Improving a minibinder against guanylate kinase

The target is a guanylate kinase from the Terrabacteria group, an enzyme that transfers a phosphate from ATP to GMP. The site combines a helix bearing small and hydrophobic side chains with surrounding loops and helices rich in charged residues.

The target sequence, which may be one domain of the protein, is: MTQAQLTVLAGPTAVGKGTVVAALLKRYPHLRVSVSATTRNPRPGELDGVHYYFVSPSEFDSMIERGEMLEWALVHGKNKYGTPRGPVDTALAAGEPVLLEIDLAGARQVRANRPDAQFIFLAPPSWEELERRLVGRGTEGPEERERRLATARVEVEAASEFDHVVINDDVDRAVSELAGLIGLE

The starting binder has 67 residues and meets the site with its first two helices: ISELYQFAMKSFDEVMDKAEDYKENGGDLSEEELEEMLDELRERFGEIGNYEMFDVLRQEVRDVFYN

Predicted complex (target, then binder):
């Protein structure tokens, strides 16, 4: 029985990862994107198992200890967020490709926990184009601009850690390349 | 209830979490950064054809940030 592909997609801030993922989901509505777990309380209208798996802090910590998190982070020093292994493995065993759209730190954790996953880095066409996107309207102070640019340089340098690099030079082209790597039709 | 709709709602949650952290802890979220995040959020709701929902959610985020 052939197991479907787990794919991790990461990329630097402002590369357009959100736009590419949205376009991918529009073209391939069967693609599964994982549902995260969180220790945060649900907001009115949020549904367990749909928006997040809402778990207590102690249950989250137990899941970590049992190896049930592919990746996790403490966000803003307050709440934990992570990707539960169980629902991902269930979808893959059912023949459904799964996409983890996560940051670089999460991708590194998944590599340690699921080295058989496919790791894809979404890269800008050039540093100049990423820099232009990060500067925005030019209203930020020079120190904030430099911090954002320095962070982005470090993130772009991480591309060598990934199995594939997909250039976001054109959203439709990048989506087509991603679909091929993920195994979508 | 599509994956695209769920992705848009996840994107809203990330913006709201940041706004709530600013309100509760004085986090390092500027007005410029908030508007950048809201611009991206608008794109997500454009992709599902629901700018009316974006307008509602944008106001909720701004209410948290400014109040």
């Amino acid at each position: 029985m052939t197991q479907a592909q787990l794919t991790v997609l990461a990329g630097p801030t402002a590369v357009g990862k959100g736009t590419v993922v949205a376009a991918l989901l529009k073209r391939y509505p069967h693609l599964r994107v994982s549902v995260s777990a969180t220790t945060r309380n649900p907001r009115p209208g949020e549904l367990d198992g749909v928006h997040y798996y809402f778990v207590s802090p102690s249950e989250f910590d137990s899941m970590i200890e049992r190896g049930e998190m592919l990746e996790w982070a403490l966000v803003h020093g307050k709440n934990k967020y992570g990707t539960p292994r169980g629902p991902v493995d269930t979808a893959l065993a059912a023949g459904e490709p799964v996409l983890l759209e996560i940051d670089l730190a999460g991708a590194r954790q998944v590599r340690a926990n699921r080295p058989d996953a496919q790791f894809i880095f979404l890269a800008p066409p050039s540093w100049e184009e990423l820099e232009r996107r990060l500067v925005g309207r030019g209203t930020e102070g020079p120190e904030e601009r430099e911090r954002r640019l320095a962070t982005a340089r470090v993130e772009v340098e991480a591309a060598s850690e990934f199995d594939h690099v997909v250039i976001n030079d054109d959203v439709d082209r990048a989506v087509s390349e991603l679909a091929g790597l993920i195994g979508l039709e | 209830i599509s994956e695209l709709y769920q992705f848009a709602m996840k994107s809203f949650d990330e913006v709201m979490d940041k706004a709530e952290d600013y309100k509760e802890n004085g986090g390092d979220l500027s007005e410029e950064e908030l508007e950048e995040m809201l611009d991206e959020l608008r794109e997500r709701f454009g992709e599902i054809g629901n700018y009316e929902m974006f307008d509602v959610l944008r106001q909720e985020v701004r209410d948290v940030f400014y109040n």

All structures and binding effects described here are computed, and none has been measured. Each design is made from the current lead, initially the starting binder, and compared with it. Mutations are always in the binder, and target residues are labelled as such.

The first design is Q6V+E32I+R44K. Q6 grazes target V50, E32 rests on target T139, and R44 lies against target G18 and hydrogen-bonds to target T19. The combination is predicted to destabilize the complex severely and is dropped. The model cannot place this binder reliably, so no contacts reveal which mutation is responsible.

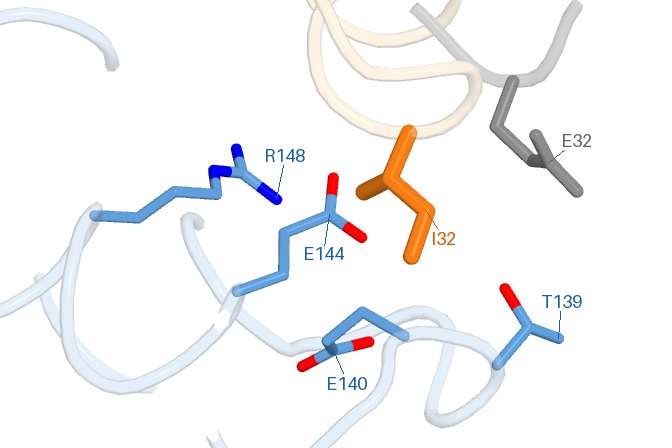
E32I near target T139, E140, E144 and R148, with the old side chain gray, the new one orange and target residues blue. In every panel, a dashed line is a polar contact in that particular model; the description keeps to bonds found in a majority of the models.

Q6I+K18D changes two residues that only brush the target, at its V50 and H76 respectively. This design is predicted to bind more tightly and becomes the current lead. I6 remains a marginal contact, while D18 hydrogen-bonds to target H76, and binder K10 loses its salt bridge to target E101. Aspartate is a good acceptor for a histidine donor, which may explain the gain, though neither mutation is tested alone.

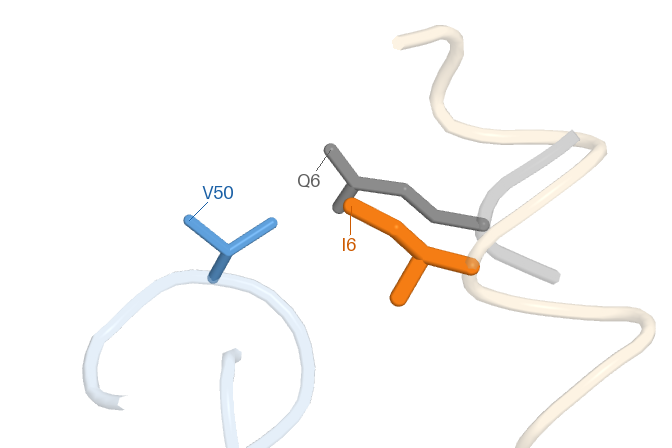
Q6I beside target V50.

In E32R+E36W, the first glutamate had hydrogen-bonded to target T139, and the second had touched target R137 and paired with target R148. The pair is predicted to be deleterious and is not kept. R32 only skims the target loop, and W36 lies against target R137 without the salt bridge. Removing two acids near these arginines probably costs electrostatic attraction.

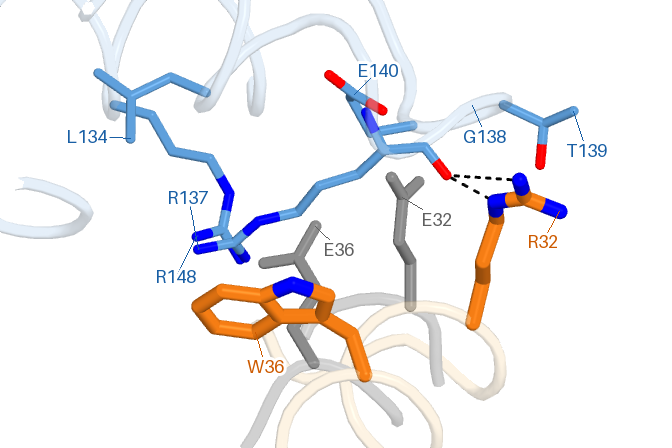
E32R+E36W with target R137, T139, E140 and R148.

Next comes D13R+E33Q+D39G. D13 forms salt bridges with target R40 and R43, E33 sits near the like-charged target E144, and D39 pairs with target R137. By the model, the result is less likely to bind, so the lead stands. R13 contacts target Y52 and Y81, while Q33 and G39 hold no lasting contact. The lost salt bridges may contribute, as may glycine's poor fit in a helix.

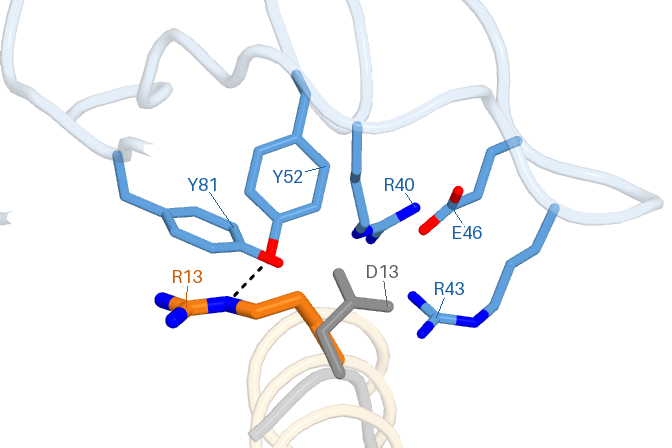
D13R among target R40, R43, E46, Y52 and Y81.

E3K reverses the charge of a residue that touches target L25 and hydrogen-bonds to the backbone of target V33. Alone, it is predicted to be strongly deleterious, and it is discarded. No reliable binding mode emerges, leaving the cause unclear.

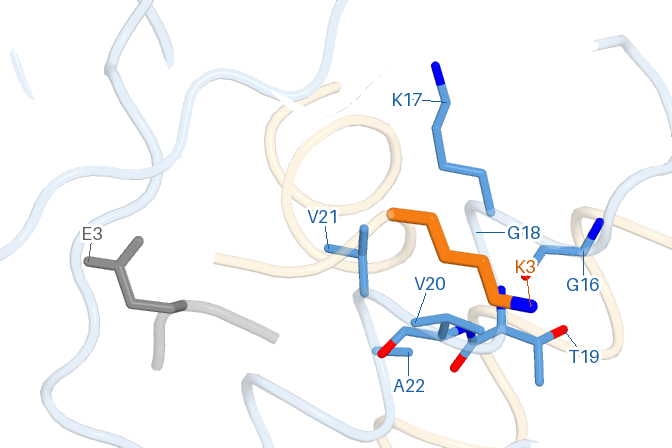
E3K, laid onto the lead's pose, with target G16 through A22.

E20Y+E36K+E43D replaces three glutamates. E20 lightly touches target R43 and K78, E36 pairs with target R148, and E43 hydrogen-bonds to target T19. The design is predicted to bind more weakly and is set aside. The binder shifts, with Y20 against target H76 and both K36 and D43 disengaged. Lysine may be repelled by the nearby arginines, and aspartate may be too short to reach the threonine.

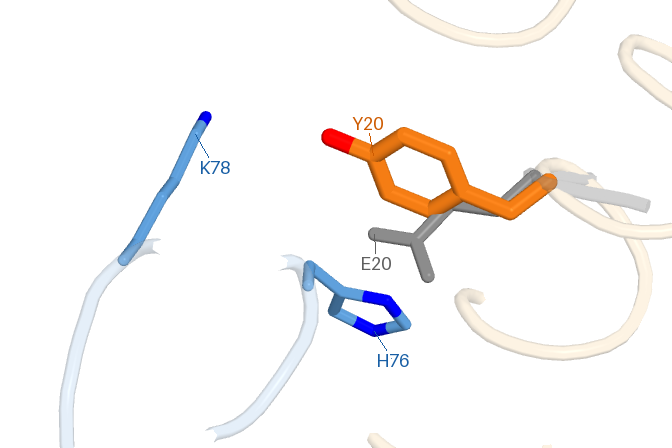
E20Y with target H76 and K78, the earlier binder laid onto the new pose.

F7Y+E36M alters the ring nestled against target G18, V21, A22 and L25, along with the acid paired with target R148. These mutations are predicted to stabilize the complex, and both carry forward. Y7 keeps the ring's contacts and adds a hydrogen bond to target E101, while M36 merely grazes target R133. The new hydroxyl plausibly helps by reaching a polar partner at the edge of a hydrophobic patch, although its effect is not isolated.

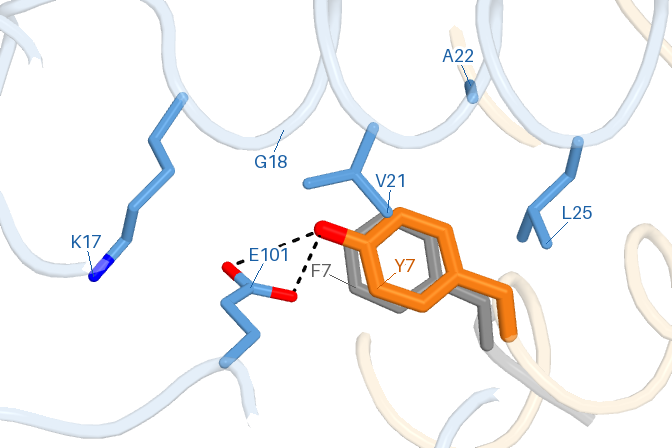
F7Y against target G18, V21, A22, L25 and E101.

In D21N+R44H, the original D21 hydrogen-bonds to target H76, and R44 covers target G18 and A22 while bonding to target T19. The model finds this design far less likely to bind, and it is dropped. N21 preserves its contacts, whereas H44 keeps the packing but loses the hydrogen bond. With new polar contacts appearing elsewhere, these changes do not explain so large a penalty.

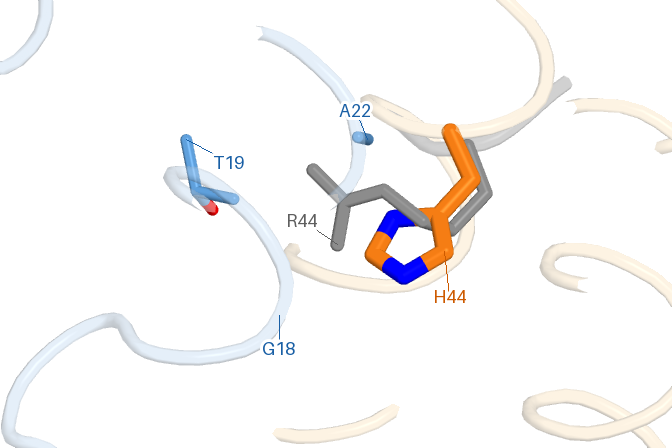
R44H beside target G18, T19 and A22.

Y7H+K10M+E20D changes the tyrosine on the hydrophobic patch, a lysine in loose contact with target Y52, and a glutamate paired with target R43. Weaker binding is predicted, so the lead is unchanged. H7 still bonds to target E101 but no longer reaches target L25, M10 stays peripheral, and D20 switches to target K78. The smaller, more polar ring may cover the patch less well.

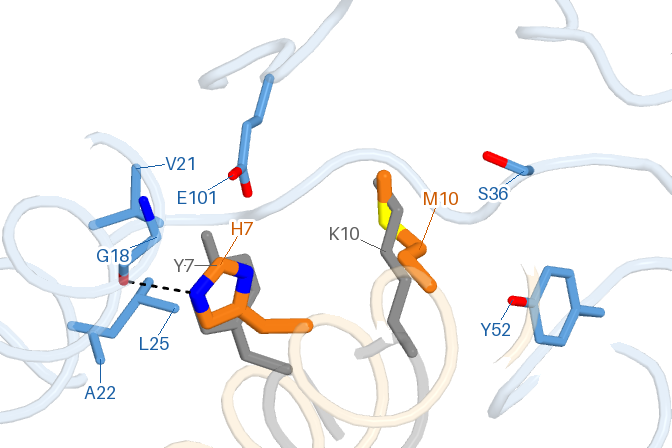
Y7H+K10M with target G18, V21, A22, L25, Y52 and E101.

L4D+M16F+D18Q follows. L4 sits on target A22 and L25, M16 leans on target R43, and D18 bonds to target H76. The set is predicted to destabilize the complex greatly and is rejected. The binder has no dependable placement, but putting a charge on a hydrophobic surface is a reasonable suspect.

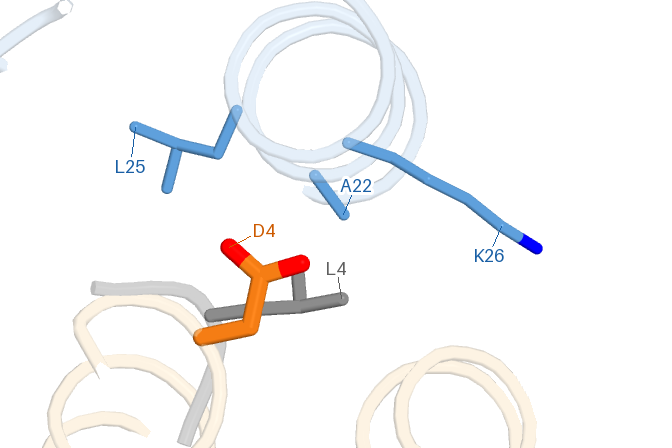
L4D, laid onto the lead's pose, with target A22, L25 and K26.

D13S removes an acid that pairs with target R40 and R43 and bonds to target Y52 and Y81, while lying close to target E46. It is predicted to be beneficial and joins the current lead. S13 hydrogen-bonds to target E46, and binder I6 gains contact with target H51. A small neutral donor apparently turns repulsion into attraction, which can be worth giving up salt bridges.

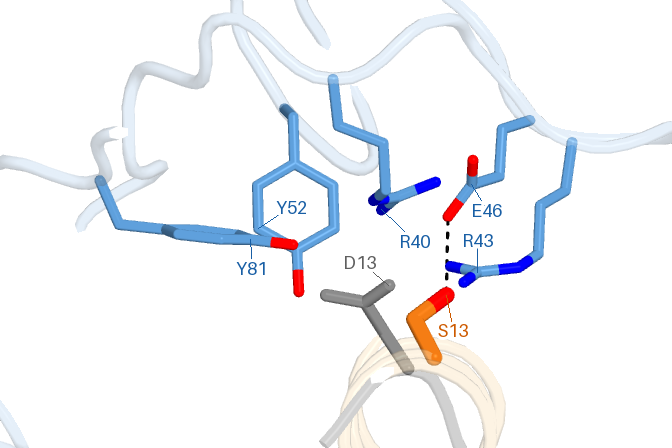
D13S among target R40, R43, E46, Y52 and Y81.

In K10E+D17A+E33F, the original K10 brushes target S34 and Y52, D17 engages target R40, R43 and Y81, and E33 pairs with target R148. This design is predicted to bind much more weakly and is not kept. Its position on the target is uncertain. With D13 already gone, losing D17 may leave two target arginines short of a countercharge, though the other mutations could also matter.

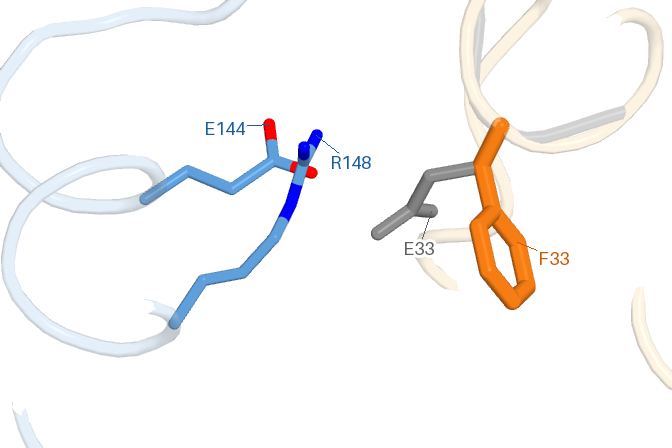
E33F, laid onto the lead's pose, with target E144 and R148.

E3R+E14K+E47D changes three glancing contacts: E3 with target L25, P29 and L31, E14 with target Y52, and E47 with target A22 and K26. By the model it is more likely to bind, and it becomes the current lead. R3 bonds to the backbone of target H30 despite the nearby positive charge of target R32. K14 makes no stable contact, and D47 forms a salt bridge with target K26. Either new interaction may help, but given E3K, positive charge alone at position 3 is an unlikely explanation.

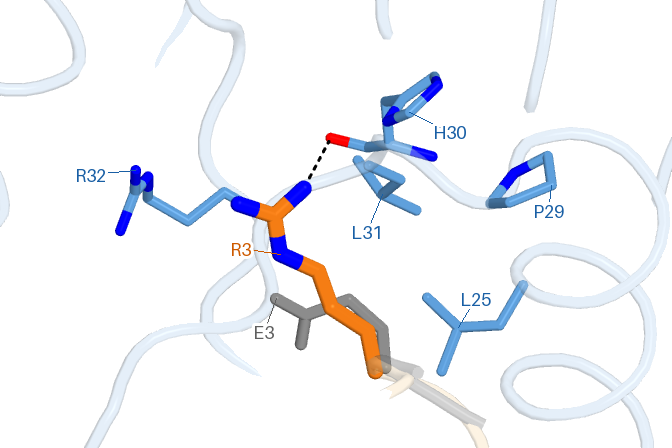
E3R with target L25, P29, H30, L31 and R32.

K10R+R44M+D47L replaces a lysine that skims target S34 and Y52, an arginine resting on target A22, and the aspartate paired with target K26. Tighter binding is predicted, and all three are adopted. R10 bonds to the backbone of target S34 and lies against target H51 and Y52. M44 covers target G18 and A22, and L47 covers target A22 and A23. Nonpolar side chains probably suit this glycine and alanine surface, while arginine's flat end suits aromatic neighbors, but the credit cannot be divided.

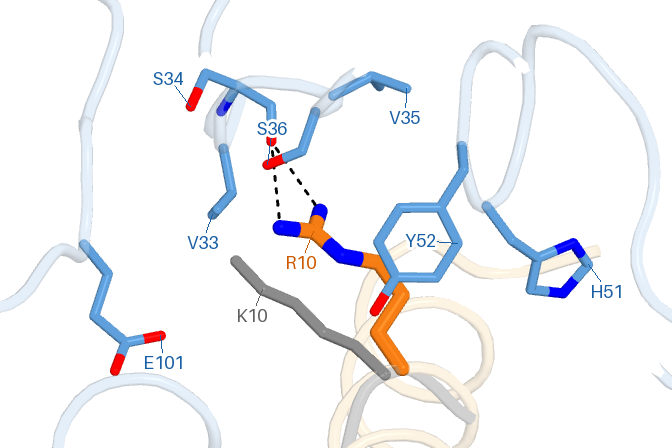
K10R with target S34, S36, H51, Y52 and E101.

L4I moves the branch point of a side chain touching target A22, L25 and K26. The mutation is predicted to be deleterious, so leucine stays. I4 loses contact with target A22, suggesting that shape matters here as well as hydrophobicity.

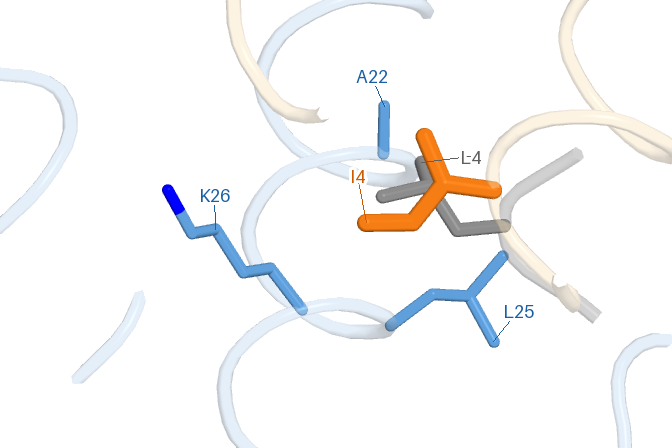
L4I against target A22, L25 and K26.

In Y5E+E32S+I48L, only E32 starts with steady contacts, hydrogen-bonding to target R137 and T139. The combination is predicted to be neutral, and the lead is retained. S32 bonds to target E140 instead, while E5 and L48 remain out of contact.

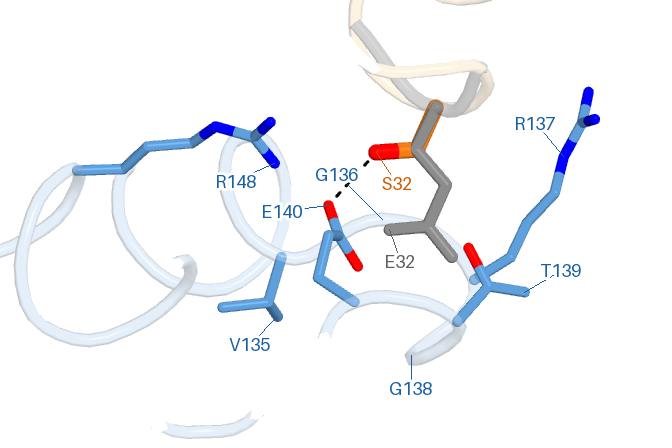
E32S with target V135 through E140 and R148.

E32S alone replaces the same loop-binding glutamate, which also lies near the like-charged target E140. Predicted binding is essentially unchanged, and the mutation is not adopted. S32 bonds to target E140 and R148, apparently an even exchange of polar contacts.

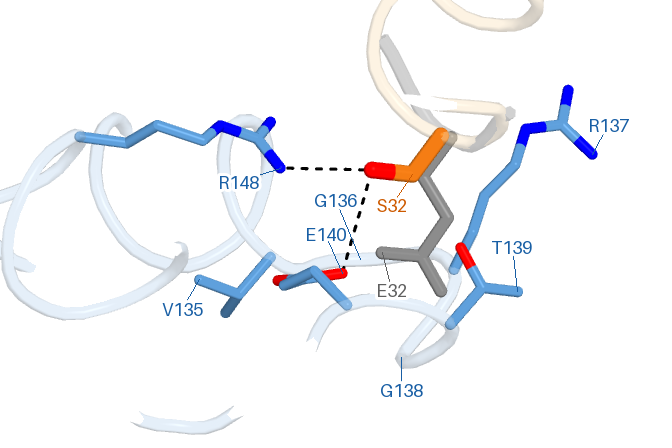
E32S as a single mutation, near target R137, T139, E140 and R148.

F12Y adds a hydroxyl to a ring with no persistent target contact. It is predicted to be neutral and is left out. Y12 only just reaches target R43, probably too lightly to matter.

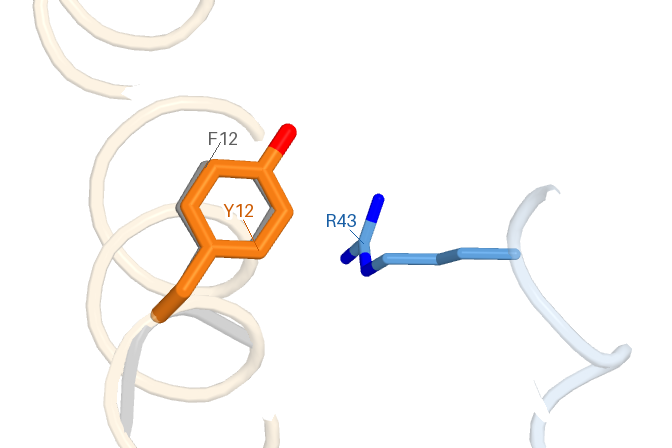
F12Y beside target R43.

The best design is the current lead, which differs from the start by E3R+Q6I+F7Y+K10R+D13S+E14K+K18D+E36M+R44M+E47L. It is predicted to bind far more tightly than the starting binder, with a confidently modelled interface.

Its sequence is: ISRLYIYAMRSFSKVMDDAEDYKENGGDLSEEELEMMLDELREMFGLIGNYEMFDVLRQEVRDVFYN

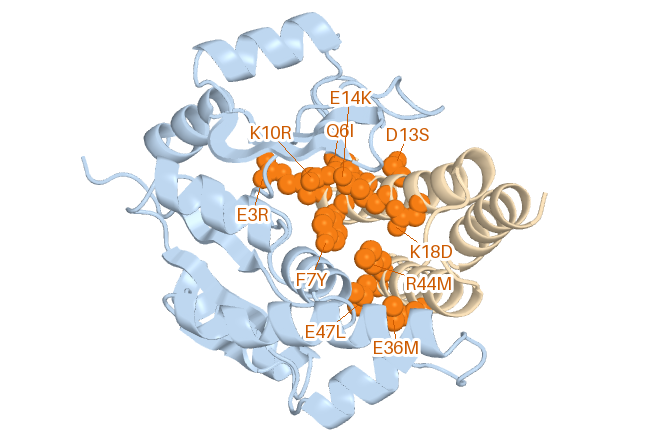
The final complex, with the target pale blue, the binder pale orange and side chains that differ from the start as orange spheres.

The predictions favor a binder that covers the target helix from G18 to K26 with largely nonpolar side chains: leucine at binder positions 4 and 47, methionine at 44, and a tyrosine at 7 that also reaches target E101. Alongside these, they favor arginines at binder positions 3 and 10 that bond to target backbone, and a small neutral donor at 13 facing target E46. Acids complete the modelled interface, with binder D17 and E20 at the target R40 and R43 cluster, binder D18 and D21 at target H76, and binder E33 at target R147 and R148. Binder position 32 accepts glutamate or serine, and positions 5, 12 and 48 appear tolerant of the changes tried.

Single mutations argue against lysine at binder position 3 and isoleucine at 4. Less directly, the combined mutations argue against a charge at 4, a smaller ring at 7, lysine or histidine at 44, loss of the acid at 17, and positive residues at 13, 32 or 36, where the target already presents arginines.